Interviewer: One arginine stands out on this target, a Mob1/phocein family protein, because it hydrogen-bonds to three residues of the starting minibinder.

The target sequence is MISVSIEVCFSDIPFPKDFRQICKKILTRLFRVFVHVYIHHFDRLIDIGAEPHVNTLYKHFYFFVTEHSMVSSKELEALKEMTERLLESSHNRRFRHVQAKLVG

The 89-residue binder starts as MSSKERFEIAFIFFLLIALAGGVPTEKIKRFLERFRKIEASGGSQSKAKKSLMEEIIDALPDNDFKFLEGLSAKELKELLRTFLKYARQ

Backbone model:
């Protein structure tokens, strides 16, 4: 999310001791926004022409939260099949070899 | 990340929240039109960007957002305003 901006801006409020846990809570809520939109508002997302942009944002978000373990595997299951299809349909060269390993 | 990329990401995120909250598609399209004008115009855009993002927040309905662990509309709006304040830094 915007963790770099938080570290640069010093206010009179001290950094919380459990900063990582606060970030996890925020990022899990952000993930739930993606879940809600993809499950319940996908047709509207297409109607406004935003689907490609949202897909790109979600991929970046997904890789960030999985790399840093910021969202639990249990939460991520809500979009597991959609995520797999999104990464599978990508013509991104990096993710094509990962998909091939799942044949079996 | 450029200032243009940060604004685009923040705008898309606020738009998703509005969509999830049930803001009508016509309003969503009007926010998109304003976003595109800001992106096309050049020059100083700080006030227009802030006005757009605050209008998206104000458009959120007054119902609870249960899918976000029961956040009230008031709590969500305050969170988004705080985010907007720090994102400008």
């Amino acid at each position: 999310m915007i963790s770099v901006s938080i570290e640069v801006c010093f206010s009179d409020i001290p950094f919380p001791k459990d900063f990582r846990q606060i970030c996890k809570k925020i990022l899990t809520r952000l993930f739930r926004v993606f879940v809600h939109v993809y499950i319940h508002h996908f047709d509207r997302l297409i109607d406004i022409g935003a689907e490609p942009h949202v897909n790109t944002l979600y991929k970046h978000f997904y890789f960030f939260v999985t790399e840093h373990s910021m969202v639990s595997s249990k939460e991520l299951e809500a979009l597991k099949e959609m995520t797999e299809r999104l990464l599978e349909s990508s013509h991104n060269r990096r993710f094509r070899h990962v998909q091939a390993k799942l044949v079996g | 990340m450029s200032s243009k990329e940060r604004f685009e990401i923040a705008f898309i995120f606020f738009l998703l929240i509005a969509l999830a909250g049930g803001v009508p598609t016509e309003k969503i399209k009007r926010f998109l039109e304003r976003f595109r004008k800001i992106e096309a115009s050049g020059g100083s855009q700080s006030k227009a960007k802030k006005s757009l993002m605050e209008e998206i927040i104000d458009a959120l309905p007054d119902n609870d957002f249960k899918f976000l662990e029961g956040l009230s509309a008031k709590e969500l709006k305050e969170l988004l305003r705080t985010f907007l304040k720090y994102a400008r830094q």

What surrounds that arginine?

Designer: Arg44 belongs to a helical target surface combining hydrophobic residues, such as Val33, Ile48 and Leu57, with histidines and further arginines. Nothing here has been made or assayed; structures and binding outcomes alike are computed. Each round edits the baseline, the best binder so far.

Interviewer: Does p.Ile28Phe + p.Lys29Glu + p.Leu68Ala + p.Phe83Leu disrupt association?

Designer: Yes, severely, in the prediction, and no reliable pose emerges. Binder Ile28 and Lys29, in helix 2, originally rest on target Ile48, while loop residue Leu68 covers target Arg29 and Val33. Disturbing both patches may be too much.

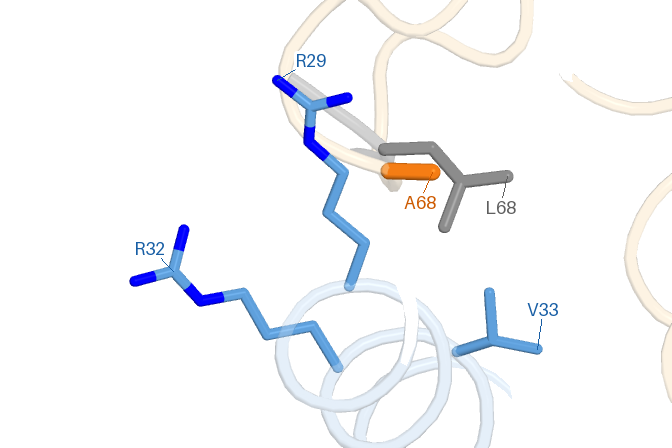
Position 68 with p.Leu68Ala near target Arg29, Arg32 and Val33, the old side chain gray, the new orange and target residues blue. Each close-up shows one of several predicted models, with close polar atoms joined by dashes; the text follows the consensus of the predictions, so the two can differ.

Interviewer: Does p.Ile17Val + p.Leu19Val + p.Glu69Gly + p.Tyr86Phe bind more tightly?

Designer: No, predicted binding is weaker, and the pose is uncertain. The valines shorten helix 1 side chains that reach target Val33, His41 and Arg44. Glycine cannot make Glu69's salt bridges to target Arg29 and Arg32.

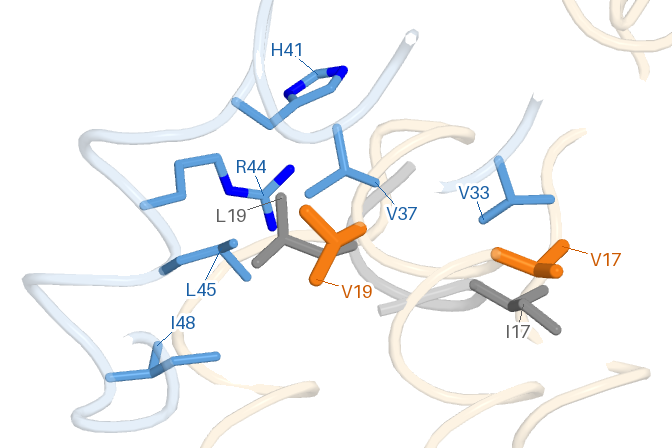
Edits p.Leu19Val and p.Ile17Val, with target Val33, His41 and Arg44.

Interviewer: Is p.Ile28Leu + p.Phe67Thr + p.Leu68Lys + p.Tyr86Trp predicted to bind more strongly?

Designer: Yes, much more strongly, and it becomes the baseline. The binder shifts: Thr67 touches target His36, Lys68 moves to His40, and Glu69 trades its Arg29 salt bridge for a hydrogen bond to His36. A more polar loop may suit these histidines, though no edit is isolated. Binder Leu28 keeps the Ile48 contact, while Trp86 finds no steady partner.

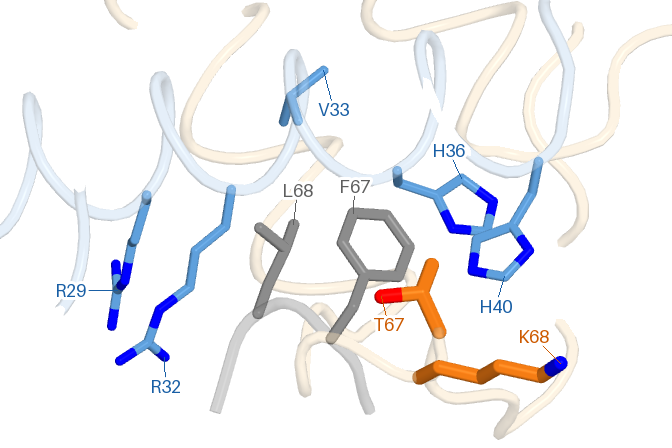
Edits p.Phe67Thr and p.Leu68Lys, with target Val33, His36 and His40.

Interviewer: What's the likely effect of p.Ile9Asp + p.Ile12Thr + p.Thr67Phe + p.Glu69Gly?

Designer: Likely a loss in binding. In helix 1, Asp9 gains a hydrogen bond to target His60, and Thr12 keeps isoleucine's partners. But the pose shifts, and although Phe67 regains target Val33, Gly69 loses the His36 hydrogen bond and Lys68 leaves His40. The loop's losses may outweigh the gains.

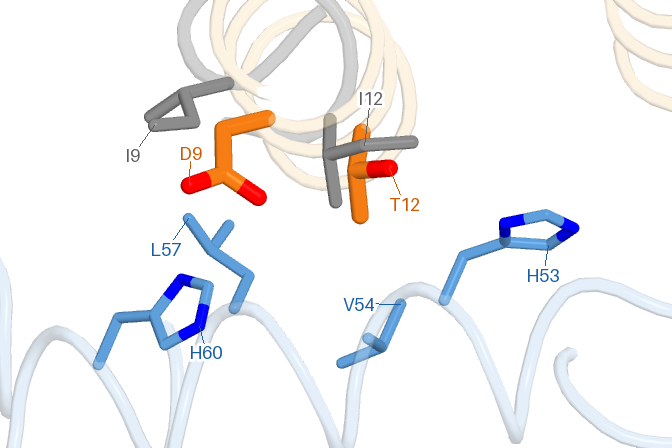
Edits p.Ile12Thr and p.Ile9Asp, with target His53, Leu57 and His60.

Interviewer: Weaker or stronger: p.Ile12Ala + p.Leu28Phe + p.Lys29Ala + p.Glu69Ala?

Designer: Predicted much weaker, with no dependable pose. The alanines remove side chains that pack on target Leu57, pair with Asp47 and hydrogen-bond to His36, respectively. Any of these could matter, as could the ring at binder position 28.

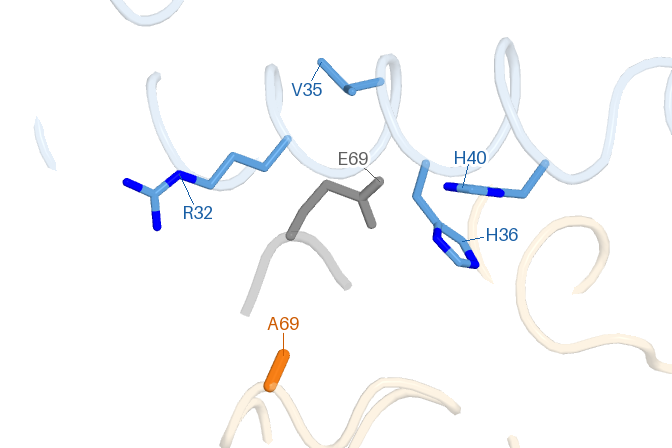
Edit p.Glu69Ala, overlaid on the earlier pose, with target Arg32, Val35 and His36.

Interviewer: Does p.Leu16Val + p.Lys68Asn + p.Glu69Thr + p.Lys85Leu disrupt association?

Designer: Yes, predicted association suffers badly, and the binder's placement is unclear. Its Leu16, in helix 1, sits among target Val33, Phe34, Val37 and Val54, a hydrophobic cluster that valine may underfill. Both loop residues facing the target histidines also get shorter.

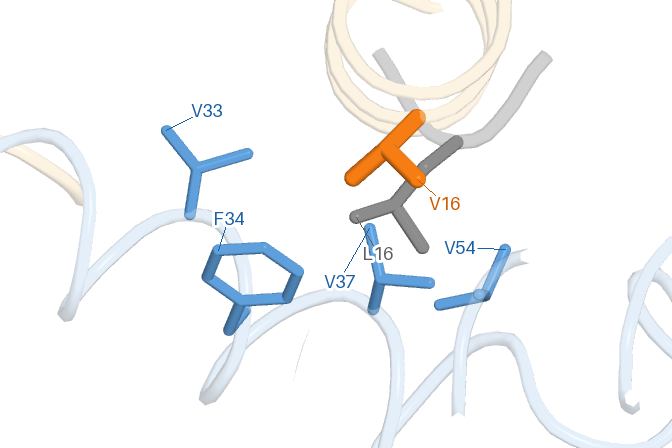
Edit p.Leu16Val, with target Val33, Phe34, Val37 and Val54.

Interviewer: Does p.Leu32Asn + p.Leu76Ile + p.Phe83Tyr + p.Lys85Val bind more tightly?

Designer: No, it is computed to bind far more weakly. Asn32, in helix 2, still touches target Ile48 and adds a hydrogen bond to its backbone. Yet Tyr83, in helix 4, loses target Leu30, and binder Leu16 and Ile17 lose Val33. The polar gain apparently doesn't repay the lost hydrophobic packing.

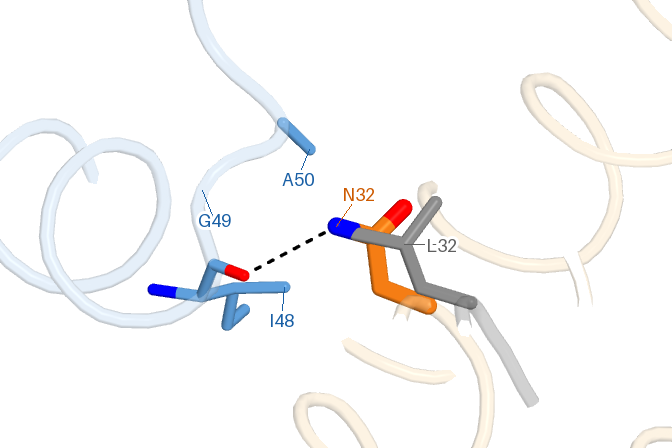
Edit p.Leu32Asn, with target Ile48, Gly49 and Ala50.

Interviewer: Is p.Leu19Ser + p.Glu69Ala predicted to bind more strongly?

Designer: No, far more weakly, without a trustworthy pose. Binder Leu19 lies among target Val37, His41, Arg44, Leu45 and Ile48, and small, polar serine probably leaves that hollow empty. Glu69's hydrogen bond goes too, so the cause is ambiguous.

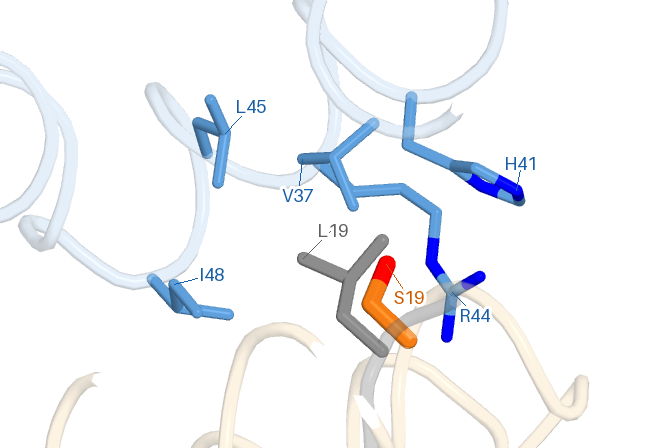
Edit p.Leu19Ser, with target Val37, Arg44 and Leu45.

Interviewer: What's the likely effect of p.Leu16Ile + p.Val23Pro + p.Glu69Asp + p.Lys85Thr?

Designer: Likely a large loss, with the pose unresolved. Isoleucine branches nearer the backbone than leucine and may fit the hydrophobic cluster poorly. Proline could distort the loop whose backbone hydrogen-bonds to target Arg44, and aspartate may fall short of target His36.

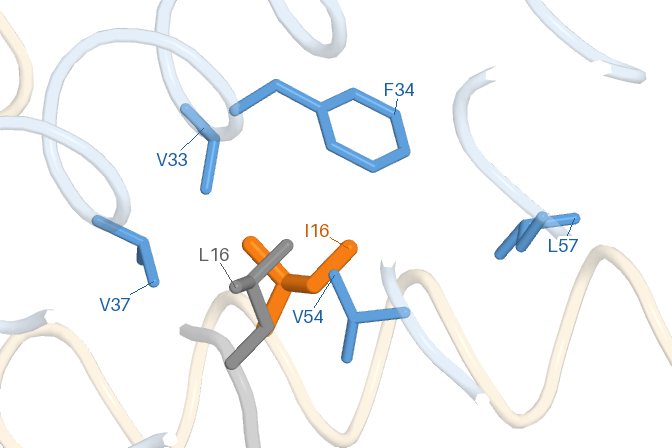
Edit p.Leu16Ile, with target Val33, Phe34, Val37 and Val54.

Interviewer: Weaker or stronger: p.Val23Leu + p.Leu28Phe?

Designer: Much weaker in the model, which settles on no clear pose. Binder Val23 holds target Arg44 through its backbone, which leucine could in principle do. I suspect Phe28 crowds target Ile48, since every variant carrying it fares badly, though it never appears alone.

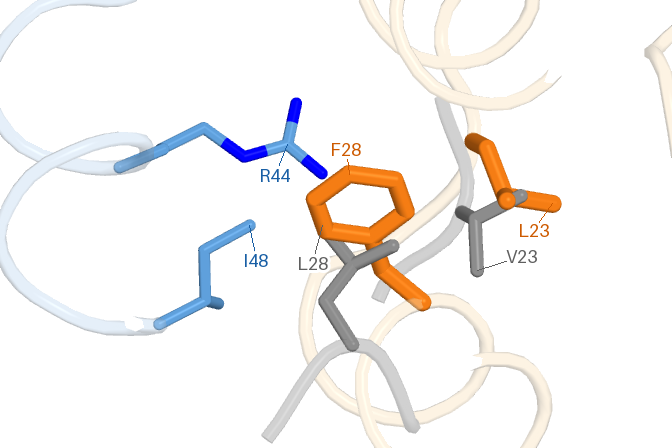
Edits p.Leu28Phe and p.Val23Leu, with target Arg44 and Ile48.

Interviewer: Does p.Glu69Arg + p.Leu71Met + p.Glu78Arg + p.Lys85Arg disrupt association?

Designer: Yes, the predicted disruption is large. The pose shifts, Arg69 gives up target His36, Met71 loses leucine's packing on target Arg29, Arg32 and Val33, and Arg78 forfeits a salt bridge to Arg29. Reversing two negative charges opposite the target's arginines plausibly causes repulsion.

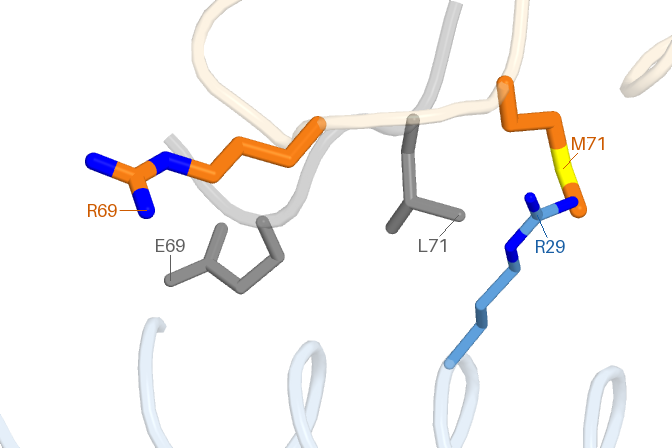
Edits p.Glu69Arg and p.Leu71Met near target Arg29, with the old binder overlaid on the new pose.

Interviewer: Does p.Ile12Thr + p.Phe83Met bind more tightly?

Designer: Yes, modelled binding is tighter, and both edits enter the baseline. Thr12 keeps target His53, Val54 and Leu57, while Met83 lacks phenylalanine's steady contact with Leu30 and binder Ile9 picks up target Ile2. Threonine's hydroxyl may suit the neighboring histidine, but the contacts don't clearly explain the gain. Its presence here suggests the other edits caused round four's loss.

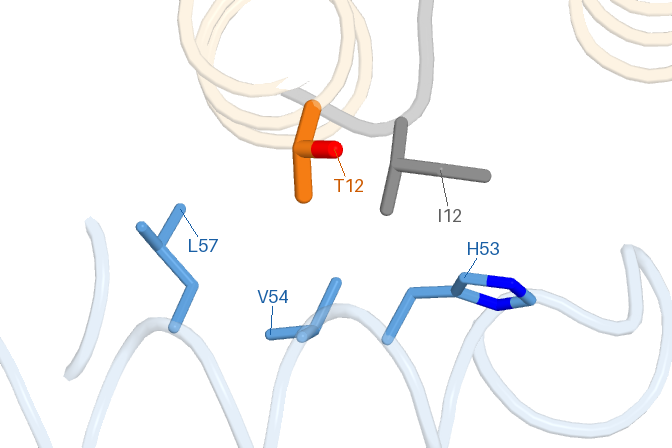
Edit p.Ile12Thr, with target His53, Val54 and Leu57.

Interviewer: Is p.Ala18Gly + p.Gly21Leu + p.Leu32Met + p.Lys85Arg predicted to bind more strongly?

Designer: Yes, it appears stronger, and all four carry forward. Met32 rests on target Ile48, which leucine by now only grazes, perhaps because methionine is longer and more flexible. Binder Met83 also reaches target Leu30, although a few contacts elsewhere fade. The other edited residues make no steady target contact, but could act through the binder's fold.

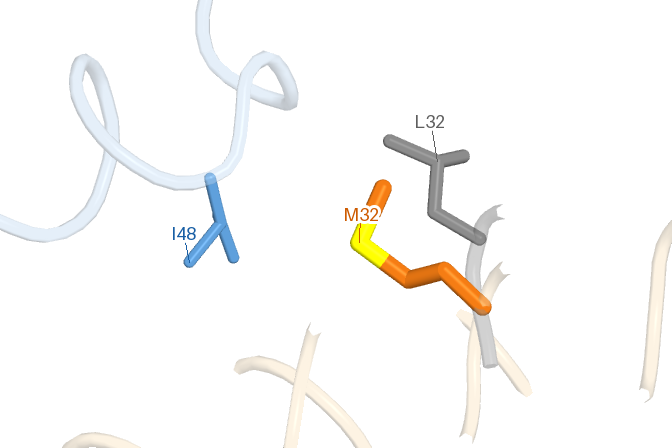
Edit p.Leu32Met, with target Ile48.

Interviewer: What's the likely effect of p.Leu16Phe + p.Leu19Ile?

Designer: Likely a large loss. Both keep their partners, with Phe16 adding target Leu45 and Ile19 adding His41. However, binder Thr25, Glu69 and Leu79 lose their packing on target Ile48, Val35 and Arg29, respectively. The altered shapes may prop the surfaces apart, so touching more residues locally needn't mean fitting better.

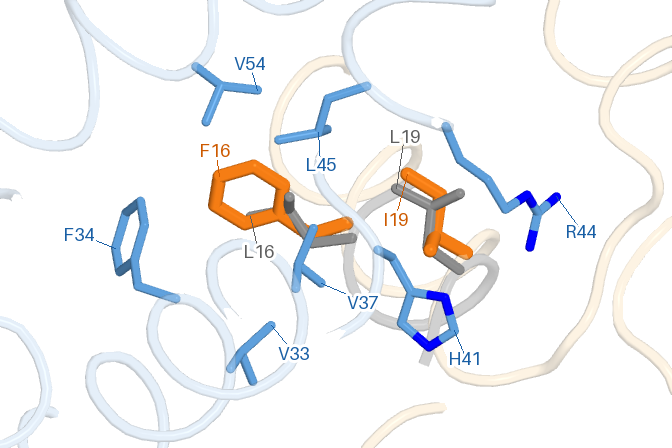
Edits p.Leu16Phe and p.Leu19Ile, with target Phe34, Val37, His41 and Leu45.

Interviewer: Weaker or stronger: p.Leu19Lys + p.Lys29Tyr + p.Leu71Phe + p.Leu79Arg?

Designer: Expected to be far weaker, with no credible pose. Lys19 would bring positive charge beside target Arg44, and Arg79 beside target Arg29, where leucines pack. Both could be repelled, and the new rings may crowd their sites.

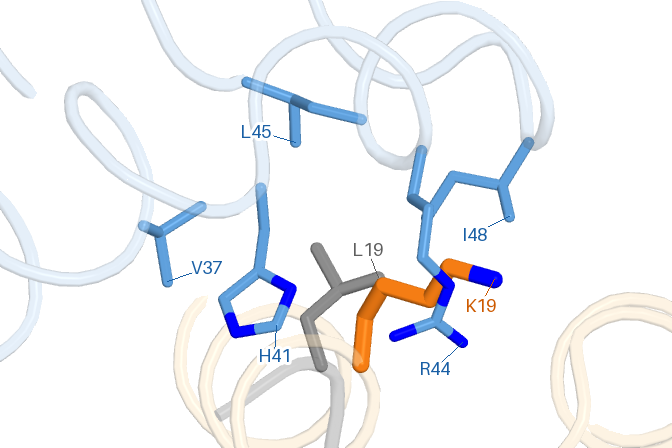
Edit p.Leu19Lys, overlaid on the earlier pose, with target Val37, Arg44 and Leu45.

Interviewer: Does p.Lys4Trp + p.Phe13Met disrupt association?

Designer: Yes, predicted association weakens. Position 4 makes no steady contact either way. Binder Phe13 spans target Leu30, Phe34 and Leu57, whereas methionine keeps only Leu30, and the pose shifts. The broad ring probably bridges that patch better.

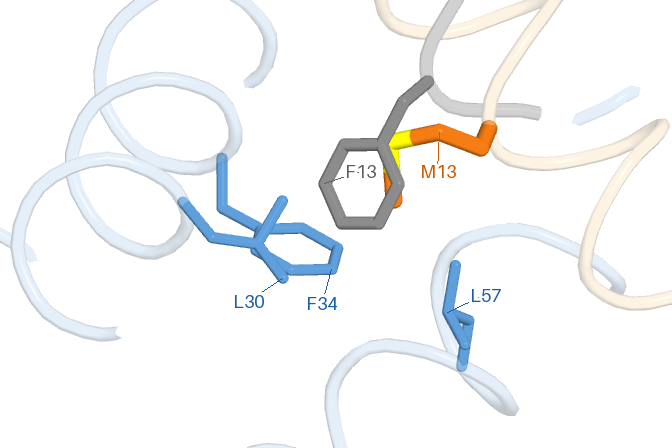
Edit p.Phe13Met, with target Leu30, Phe34 and Leu57.

Interviewer: Which design comes out best overall?

Designer: The one combining rounds three, twelve and thirteen. It is predicted to bind far better than the start, with a confident interface in which Thr12 hydrogen-bonds to target His53.

Its sequence is MSSKERFEIAFTFFLLIGLALGVPTEKLKRFMERFRKIEASGGSQSKAKKSLMEEIIDALPDNDFKTKEGLSAKELKELLRTMLRWARQ

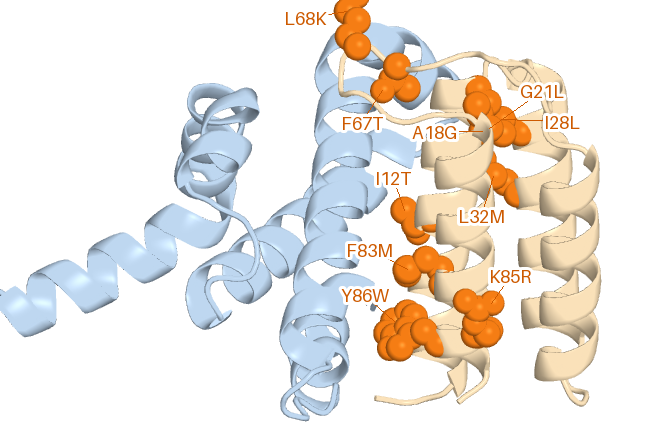
The final complex, target pale blue and binder pale orange, with side chains that differ from the start as orange spheres.

Interviewer: What does this target want from a binder?

Designer: The predictions favor a hydrophobic helix 1, with Phe13, Leu16 and Leu19 fitted against target Leu30, Phe34, Val37 and Leu45, and Thr12 beside His53. Target Arg44 takes hydrogen bonds from binder Thr25 and the backbone at 19 and 23, while target Ile48 suits aliphatic Leu28 and Met32. A polar Thr67, Lys68 and Glu69 loop meets target His36 and His40, and binder Leu71, Glu75 and Leu79 flank target Arg29.

Because the edits come in groups, the cautions are inferences. The predictions argue against replacing Leu16, Leu19 or Glu69, shrinking Phe13, putting a ring at 28, or facing the target's arginines with more positive charge.